# Mutating a minibinder against a STAS domain-containing protein

The target is a STAS domain-containing protein from Gammaproteobacteria.

Target sequence: MSTEIKLPENLTIHHIEDHFNELNQLFNNAENAIKIEASAVETIDSAGLQTLLVLIKNSRDNEKSISWENPVKIIQTSADKLGLSQALLLTSNSGPSIET

Starting binder: SNTYYALIIHAEYDPKTGKTKIIIALIEEEGSDLKMHVFEFEVEKPEDVVEVFEYFMNAGNITVEEIREFIKKFKN

In silico complex, binder last:
Amino acid sequence: MSTEIKLPENLTIHHIEDHFNELNQLFNNAENAIKIEASAVETIDSAGLQTLLVLIKNSRDNEKSISWENPVKIIQTSADKLGLSQALLLTSNSGPSIET
Amino acid sequence: SNTYYALIIHAEYDPKTGKTKIIIALIEEEGSDLKMHVFEFEVEKPEDVVEVFEYFMNAGNITVEEIREFIKKFKN
Repeated sequence: MSTEIKLPENLTIHHIEDHFNELNQLFNNAENAIKIEASAVETIDSAGLQTLLVLIKNSRDNEKSISWENPVKIIQTSADKLGLSQALLLTSNSGPSIET
Repeated sequence: SNTYYALIIHAEYDPKTGKTKIIIALIEEEGSDLKMHVFEFEVEKPEDVVEVFEYFMNAGNITVEEIREFIKKFKN
């Protein structure tokens, strides 16, 4: 059973406390598989990326699987700039086709 | 295996006031969960920004109380 967790529009230092509290609760409540749905994301900075990294690592340490859904370009390019793409699991072959 | 700990430091210069806003976000484990603590303060000069970064870069596992004590020197 997978849980879809939708990322907010602005994952930046100025909004990070409220978003962390909300996302941490959602990640903790997910049982087995998490789909990170990112279509709404318009801005992200290093604080947002590091927060996601901590949440992803914590979830995987608790034996939950993580996948991305609609990882918009701003997330991918920002992660690439900081060398975090592999740690954030953004180097997968999540193609444009979502037939499955 | 490892205890989760992340310290995020953001500095934002405001040309209208000539001051720099510092935002610190500490993510740490509390019991079996993660908690974030956010601190916001201003510093007057670029040298103060360097002091803030050097303090946190040289710190080990810094506590909320230690951050609060450090920030006091910049409050007016």

All structures and binding effects described here are computed, not measured.

## Y4D, I8N and V38N

Problem: In the binder, loop residue Y4 hydrogen-bonds to target K57, N58 and D61. On the strands, I8 touches target A47 and Q50, and V38 touches target E17. Are Y4D, I8N and V38N likely to strengthen binding?

Solution: No, they are predicted to weaken it. N8 hydrogen-bonds to target S46 and Q50, but D4 loses the tyrosine's bonds and sits near target D61. Repulsion between these acids may contribute.

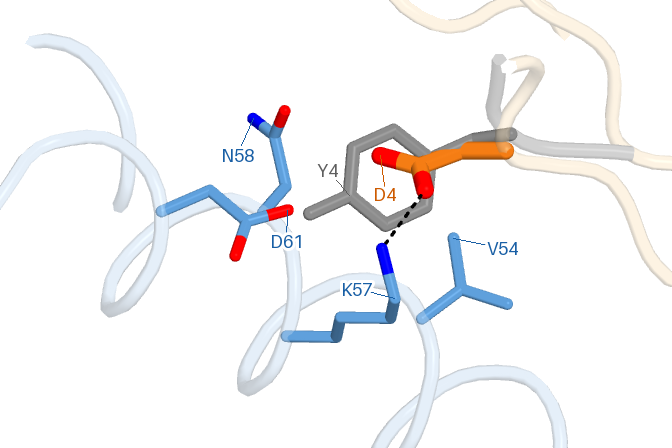
Y4D near target V54, K57, N58 and D61, with the old side chain gray, the new one orange and target residues blue. Each close-up shows one of several predicted models, with close polar atoms joined by dashes; some don't hold up in repeat predictions, and the text doesn't count them.

## L34K

Problem: Binder L34, on strand 3, lies against target F20 and N58, its backbone bonded to target N24. Is L34K a help, a hindrance or neither?

Solution: A large predicted hindrance. The mutant cannot be placed reliably on the target, probably because burying a charge beside an aromatic ring is costly.

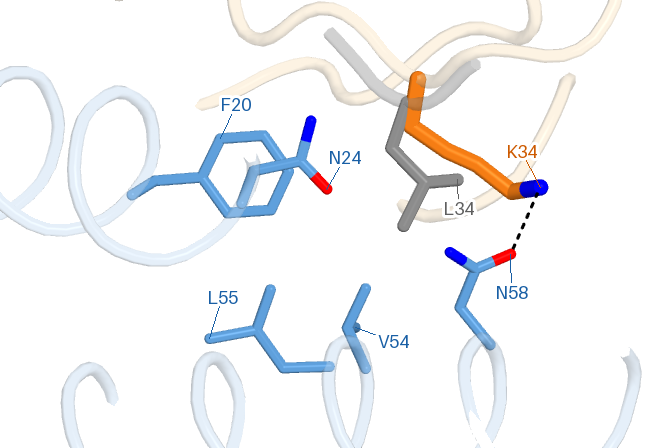
L34K among target F20, N24, V54, L55 and N58.

## Y4F, I8L and I23L

Problem: Binder Y4 bonds to target K57, N58 and D61, I8 meets target A47 and Q50, and I23 on strand 2 meets target I13. Does binding survive Y4F, I8L and I23L intact?

Solution: No, it is predicted to weaken, and the docking becomes uncertain. Losing the tyrosine hydroxyl could matter, as could replacing isoleucines, whose branching suits strands.

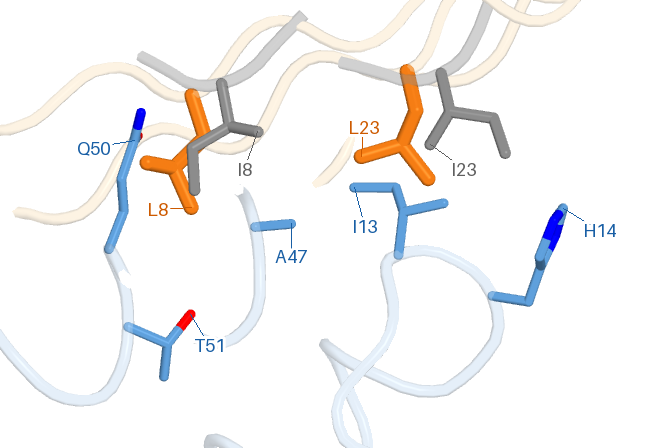
I8L and I23L near target I13, H14, A47, Q50 and T51.

## Y5E, S32K and M57R

Problem: Binder Y5 (strand 1), S32 (a loop) and M57 (helix 1) have no lasting target contacts. Do Y5E, S32K and M57R favour or disfavour complex formation?

Solution: They are predicted to favour it, and this mutant becomes the current lead. E5 touches target V54 and forms a salt bridge with target K57. K32 reaches target N62 and makes a backbone hydrogen bond with target N58, while R57 finds no partner. Binder L34 also gains target L55. These additions may outweigh Y4's lost contacts with target K57 and N58.

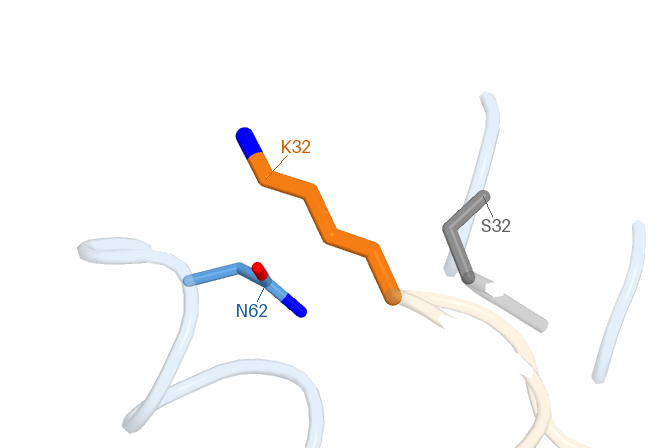
S32K beside target N62.

## E29K

Problem: In the current lead, E29 on strand 2 sits near target D61, another acid. Is E29K likely to strengthen binding?

Solution: Yes, binding is predicted to improve, and E29K is kept. K29 forms a salt bridge with target D61 and a hydrogen bond with target N58. Turning repulsion into attraction is the likely reason.

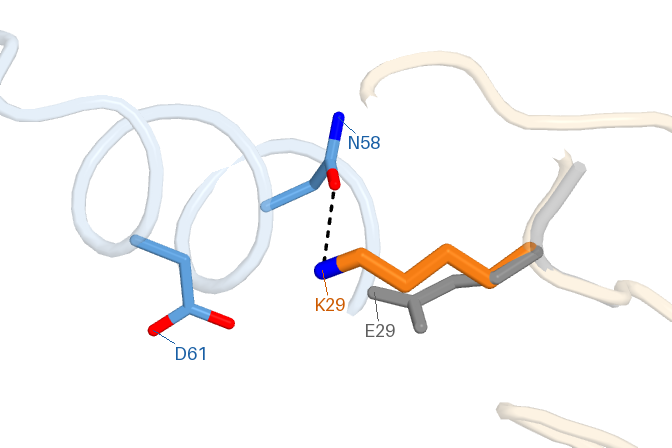
E29K facing target N58 and D61.

## A25I, L26R and K75Q

Problem: Binder A25 and L26 on strand 2, and K75 in a loop, make no consistent target contact. What is your verdict on A25I, L26R and K75Q?

Solution: A predicted help, and all three join the current lead. Only I25 reaches the target, settling against its I13, while binder I27 regains a contact with target T51. Fuller hydrophobic packing is a plausible cause, though no mutant tests A25I alone.

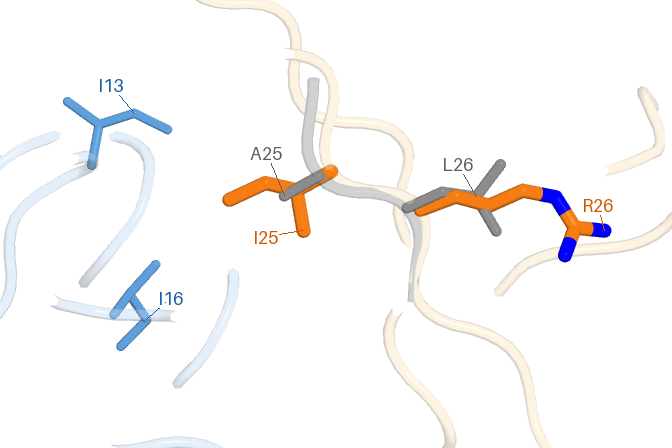
A25I and L26R near target I13 and I16.

## E5D, K35M and M36R

Problem: Binder E5 touches target V54. On strand 3, K35 grazes target F20 and M36 rests against it. Does binding survive E5D, K35M and M36R intact?

Solution: No, predicted binding falls sharply. D5 still touches target V54, M35 has no partner, and R36 forms a salt bridge with target E17. That bridge may not repay the cost of a charge beside target F20.

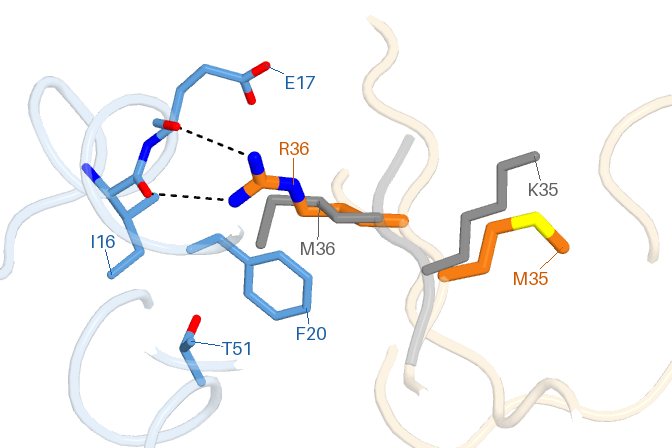
M36R and K35M near target I16, E17, F20 and T51.

## E12Q, L34E and M36K

Problem: Binder E12, on strand 1, hydrogen-bonds to target H14. L34 now nestles among target F20, V54, L55 and N58, and M36 adjoins F20. Do E12Q, L34E and M36K favour or disfavour the complex?

Solution: They strongly disfavour it in the prediction, leaving no dependable binding arrangement. Two charges on a largely hydrophobic patch are the likely trouble.

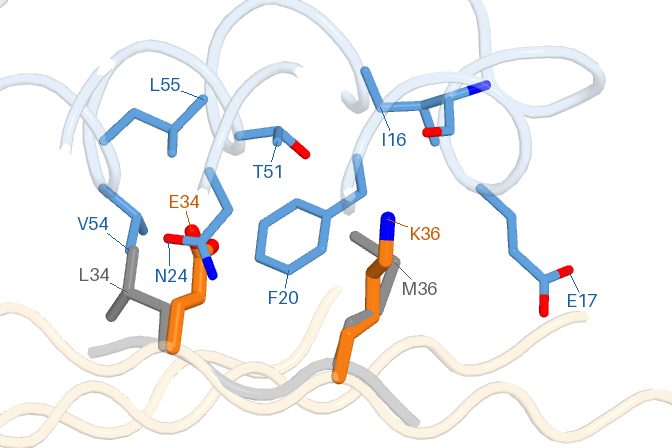
L34E and M36K, overlaid on the earlier design's pose, near target I16, E17, F20, N24, T51, V54 and L55.

## E5Y, I25G and K29Q

Problem: Binder E5 touches target V54, I25 touches target I13, and K29 pairs with target D61. Are E5Y, I25G and K29Q likely to strengthen binding?

Solution: No, they are predicted to weaken it greatly. Y5 and G25 lose contact, and Q29 trades the salt bridge for a hydrogen bond to target N58. Glycine may also destabilise strand 2.

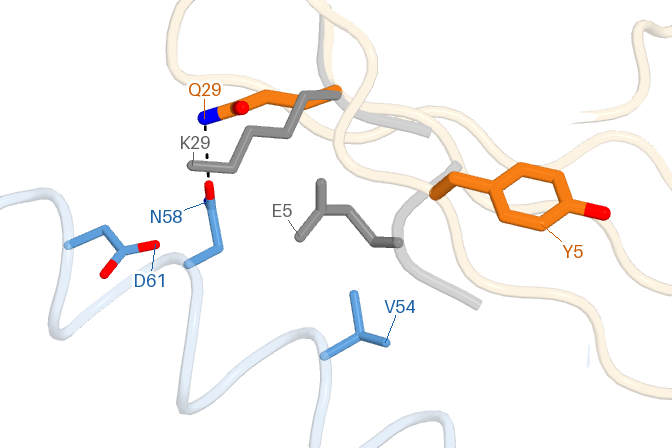
E5Y and K29Q near target V54, N58 and D61.

## T20S

Problem: Binder T20, on strand 2, does not engage the target. Does T20S help or hinder?

Solution: Neither, by the prediction. S20 is also out of contact, so the missing methyl group probably matters little. The current lead stays.

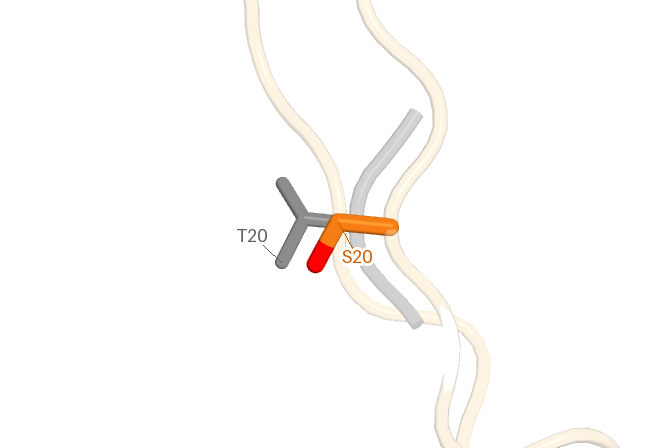
T20S, with no target residue close enough to draw.

## D33E

Problem: Binder D33, on strand 3, hydrogen-bonds to target N24. Does binding survive D33E intact?

Solution: Yes, predicted binding is about the same, and the current lead stays. The longer E33 touches target N28 instead, suggesting that the hydrogen bond is replaceable.

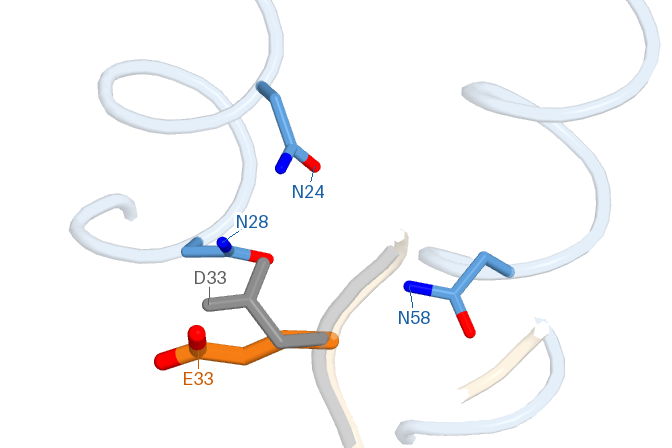
D33E near target N24, N28 and N58.

## L34M

Problem: Binder L34 contacts target F20, V54, L55 and N58. Does L34M favour or disfavour the complex?

Solution: It is predicted to disfavour it. M34 keeps the backbone bond to target N24 and touches V54 and N58, but loses F20 and L55. Shape seems to matter as well as hydrophobicity, with branched leucine fitting better than flexible methionine.

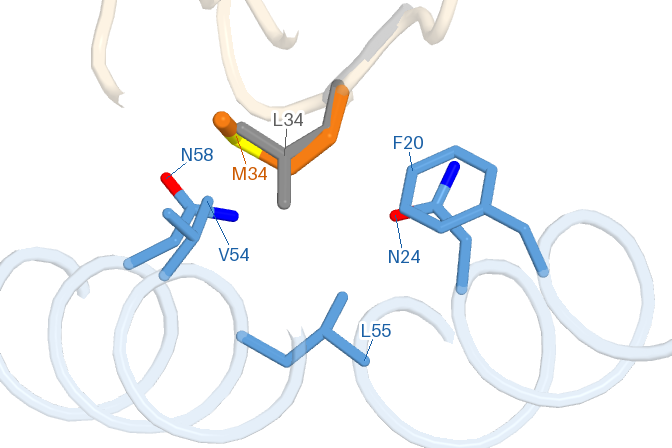
L34M among target F20, N24, V54, L55 and N58.

## K35L

Problem: Binder K35 only brushes target F20. Is K35L likely to strengthen binding?

Solution: No, it is predicted to be neutral and is not kept. L35 is equally marginal. Strand side chains alternate sides, so this one probably points away while its neighbours face the target.

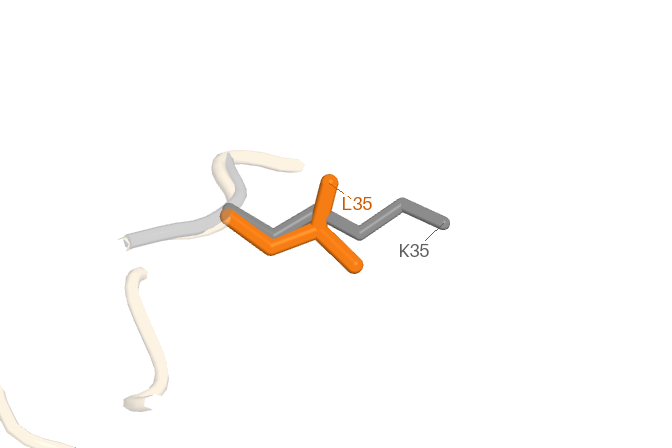
K35L, with no target residue near enough to show.

## E5Y, A6D and H10F

Problem: On binder strand 1, E5 touches target V54, A6 skims it, and H10 lies against target I13. Are E5Y, A6D and H10F a help or a hindrance?

Solution: A large predicted hindrance. Y5 loses contact, D6 meets target V54, and F10 turns to target D45, S46 and A47. Binder K29 also loses its salt bridge. An acid against valine and the loss of histidine's packing could both contribute.

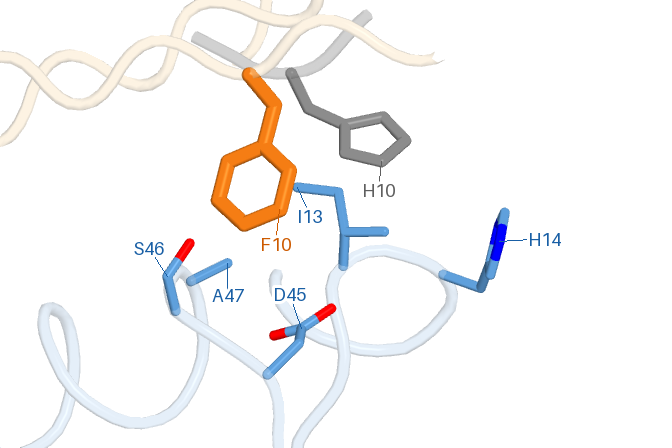
H10F near target I13, H14, D45, S46 and A47.

## D33A

Problem: Binder D33 bonds to target N24. Does binding survive D33A intact?

Solution: Yes, predicted binding hardly changes, and the current lead stays. A33 touches target N28. Together with D33E, this suggests that neither the bond nor the charge is essential.

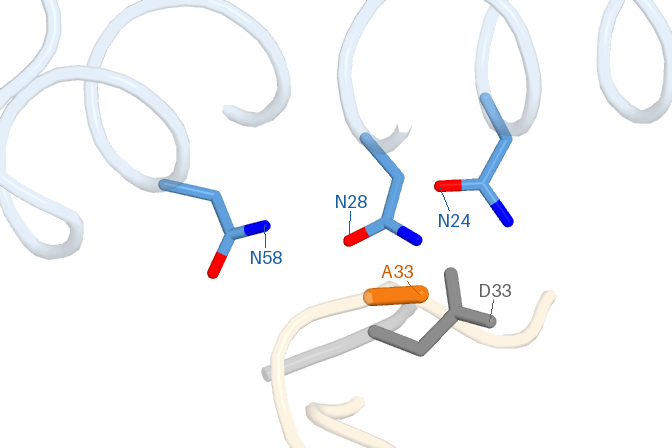
D33A near target N24, N28 and N58.

## K29R, L34R and V38I

Problem: Binder K29 pairs with target D61, L34 fills the patch around target F20, and V38 touches target E17. Do K29R, L34R and V38I favour or disfavour the complex?

Solution: They are predicted to disfavour it heavily, and no trustworthy placement emerges. K29R and V38I are conservative, so the charge at 34 is the main suspect, as with L34K.

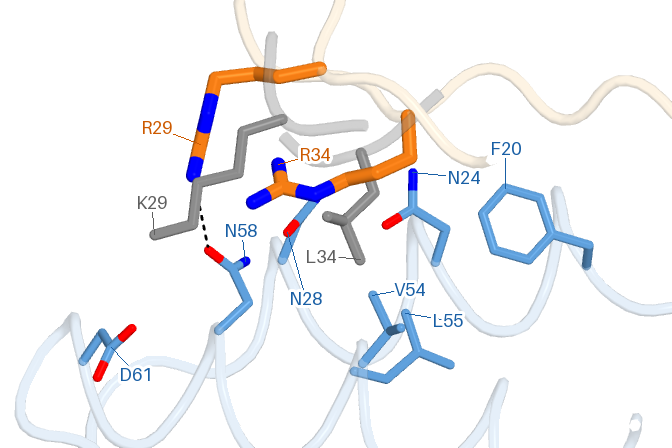
L34R and K29R near target F20, N24, N28, V54, L55, N58 and D61.

## E5I, H10W and L34T

Problem: Binder E5 meets target V54, H10 meets target I13, and L34 spans target F20, V54, L55 and N58. Are E5I, H10W and L34T likely to strengthen binding?

Solution: No, predicted binding is far weaker. The binder shifts: I5 loses contact, W10 moves to target S46 and Q50, and T34 retains only target F20. A bulky ring at 10 and a small polar residue at 34 may both spoil the fit.

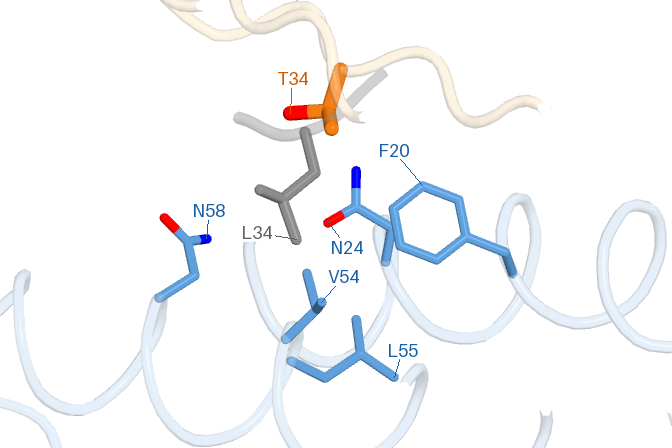
L34T among target F20, N24, V54, L55 and N58.

## A6M, E12A and L34V

Problem: Binder A6 grazes target V54, E12 bonds to target H14, and L34 sits between target F20, V54, L55 and N58. How would you judge A6M, E12A and L34V?

Solution: A major hindrance in the prediction. M6 reaches target Q50 and V54, but A12 loses the hydrogen bond and V34 loses target V54 and L55. Valine may be too short for this site.

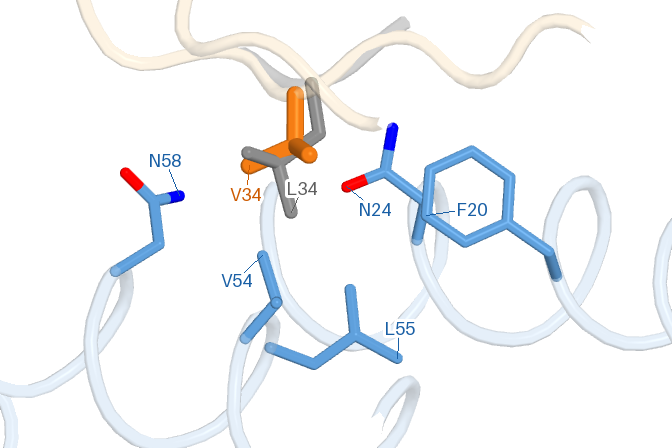
L34V among target F20, N24, V54, L55 and N58.

## E12G, I27R and K32R

Problem: Binder E12 bonds to target H14, I27 on strand 2 covers target T51 and V54, and K32's backbone bonds to target N58 and N62. Does binding survive E12G, I27R and K32R intact?

Solution: No, it is predicted to weaken severely, with no reliable docking. Arginine against target V54 is a plausible cause, as is glycine removing the bond to target H14.

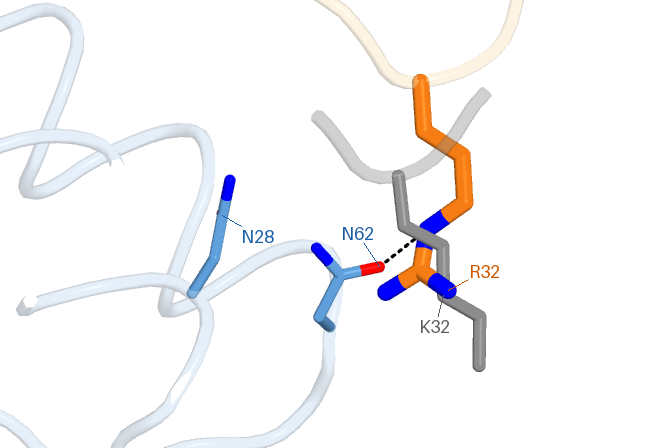
K32R near target N28 and N62.

## What this target wants

The best design carries Y5E, A25I, L26R, E29K, S32K, M57R and K75Q, and is predicted to bind far better than the start.

Final binder: SNTYEALIIHAEYDPKTGKTKIIIIRIEKEGKDLKMHVFEFEVEKPEDVVEVFEYFRNAGNITVEEIREFIKKFQN

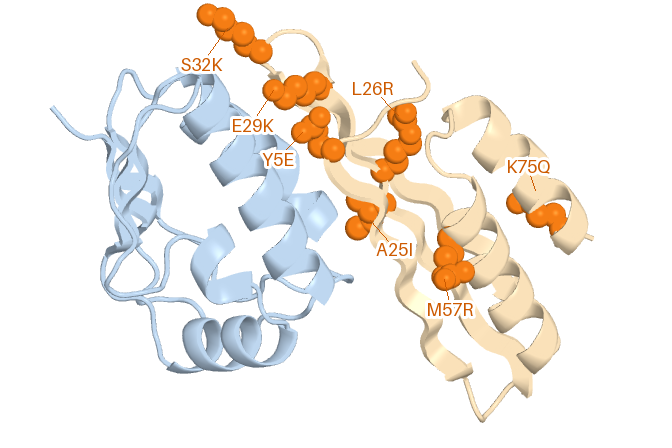
The final complex, with the target pale blue, the binder pale orange and the changed side chains as orange spheres.

The predictions favour a hydrophobic sheet face laid against the target's helices. Leucine at binder position 34 has the clearest support: it fits among target F20, V54, L55 and N58, and even methionine does worse. Binder M36 and I27 extend this packing, while I23, I25 and H10 gather around target I13.

At the rim, the predictions favour lysine at binder position 29, opposite target D61. Binder E5, K32 and the E12 bond to target H14 are worth keeping, though they are tested only in combinations. Binder positions 20, 33 and 35 tolerate the substitutions tried.

The predictions argue against an acid near target D61 and against charging or shrinking binder residue 34. Less certainly, they also discourage charges at binder positions 27 and 36 and larger rings at 10.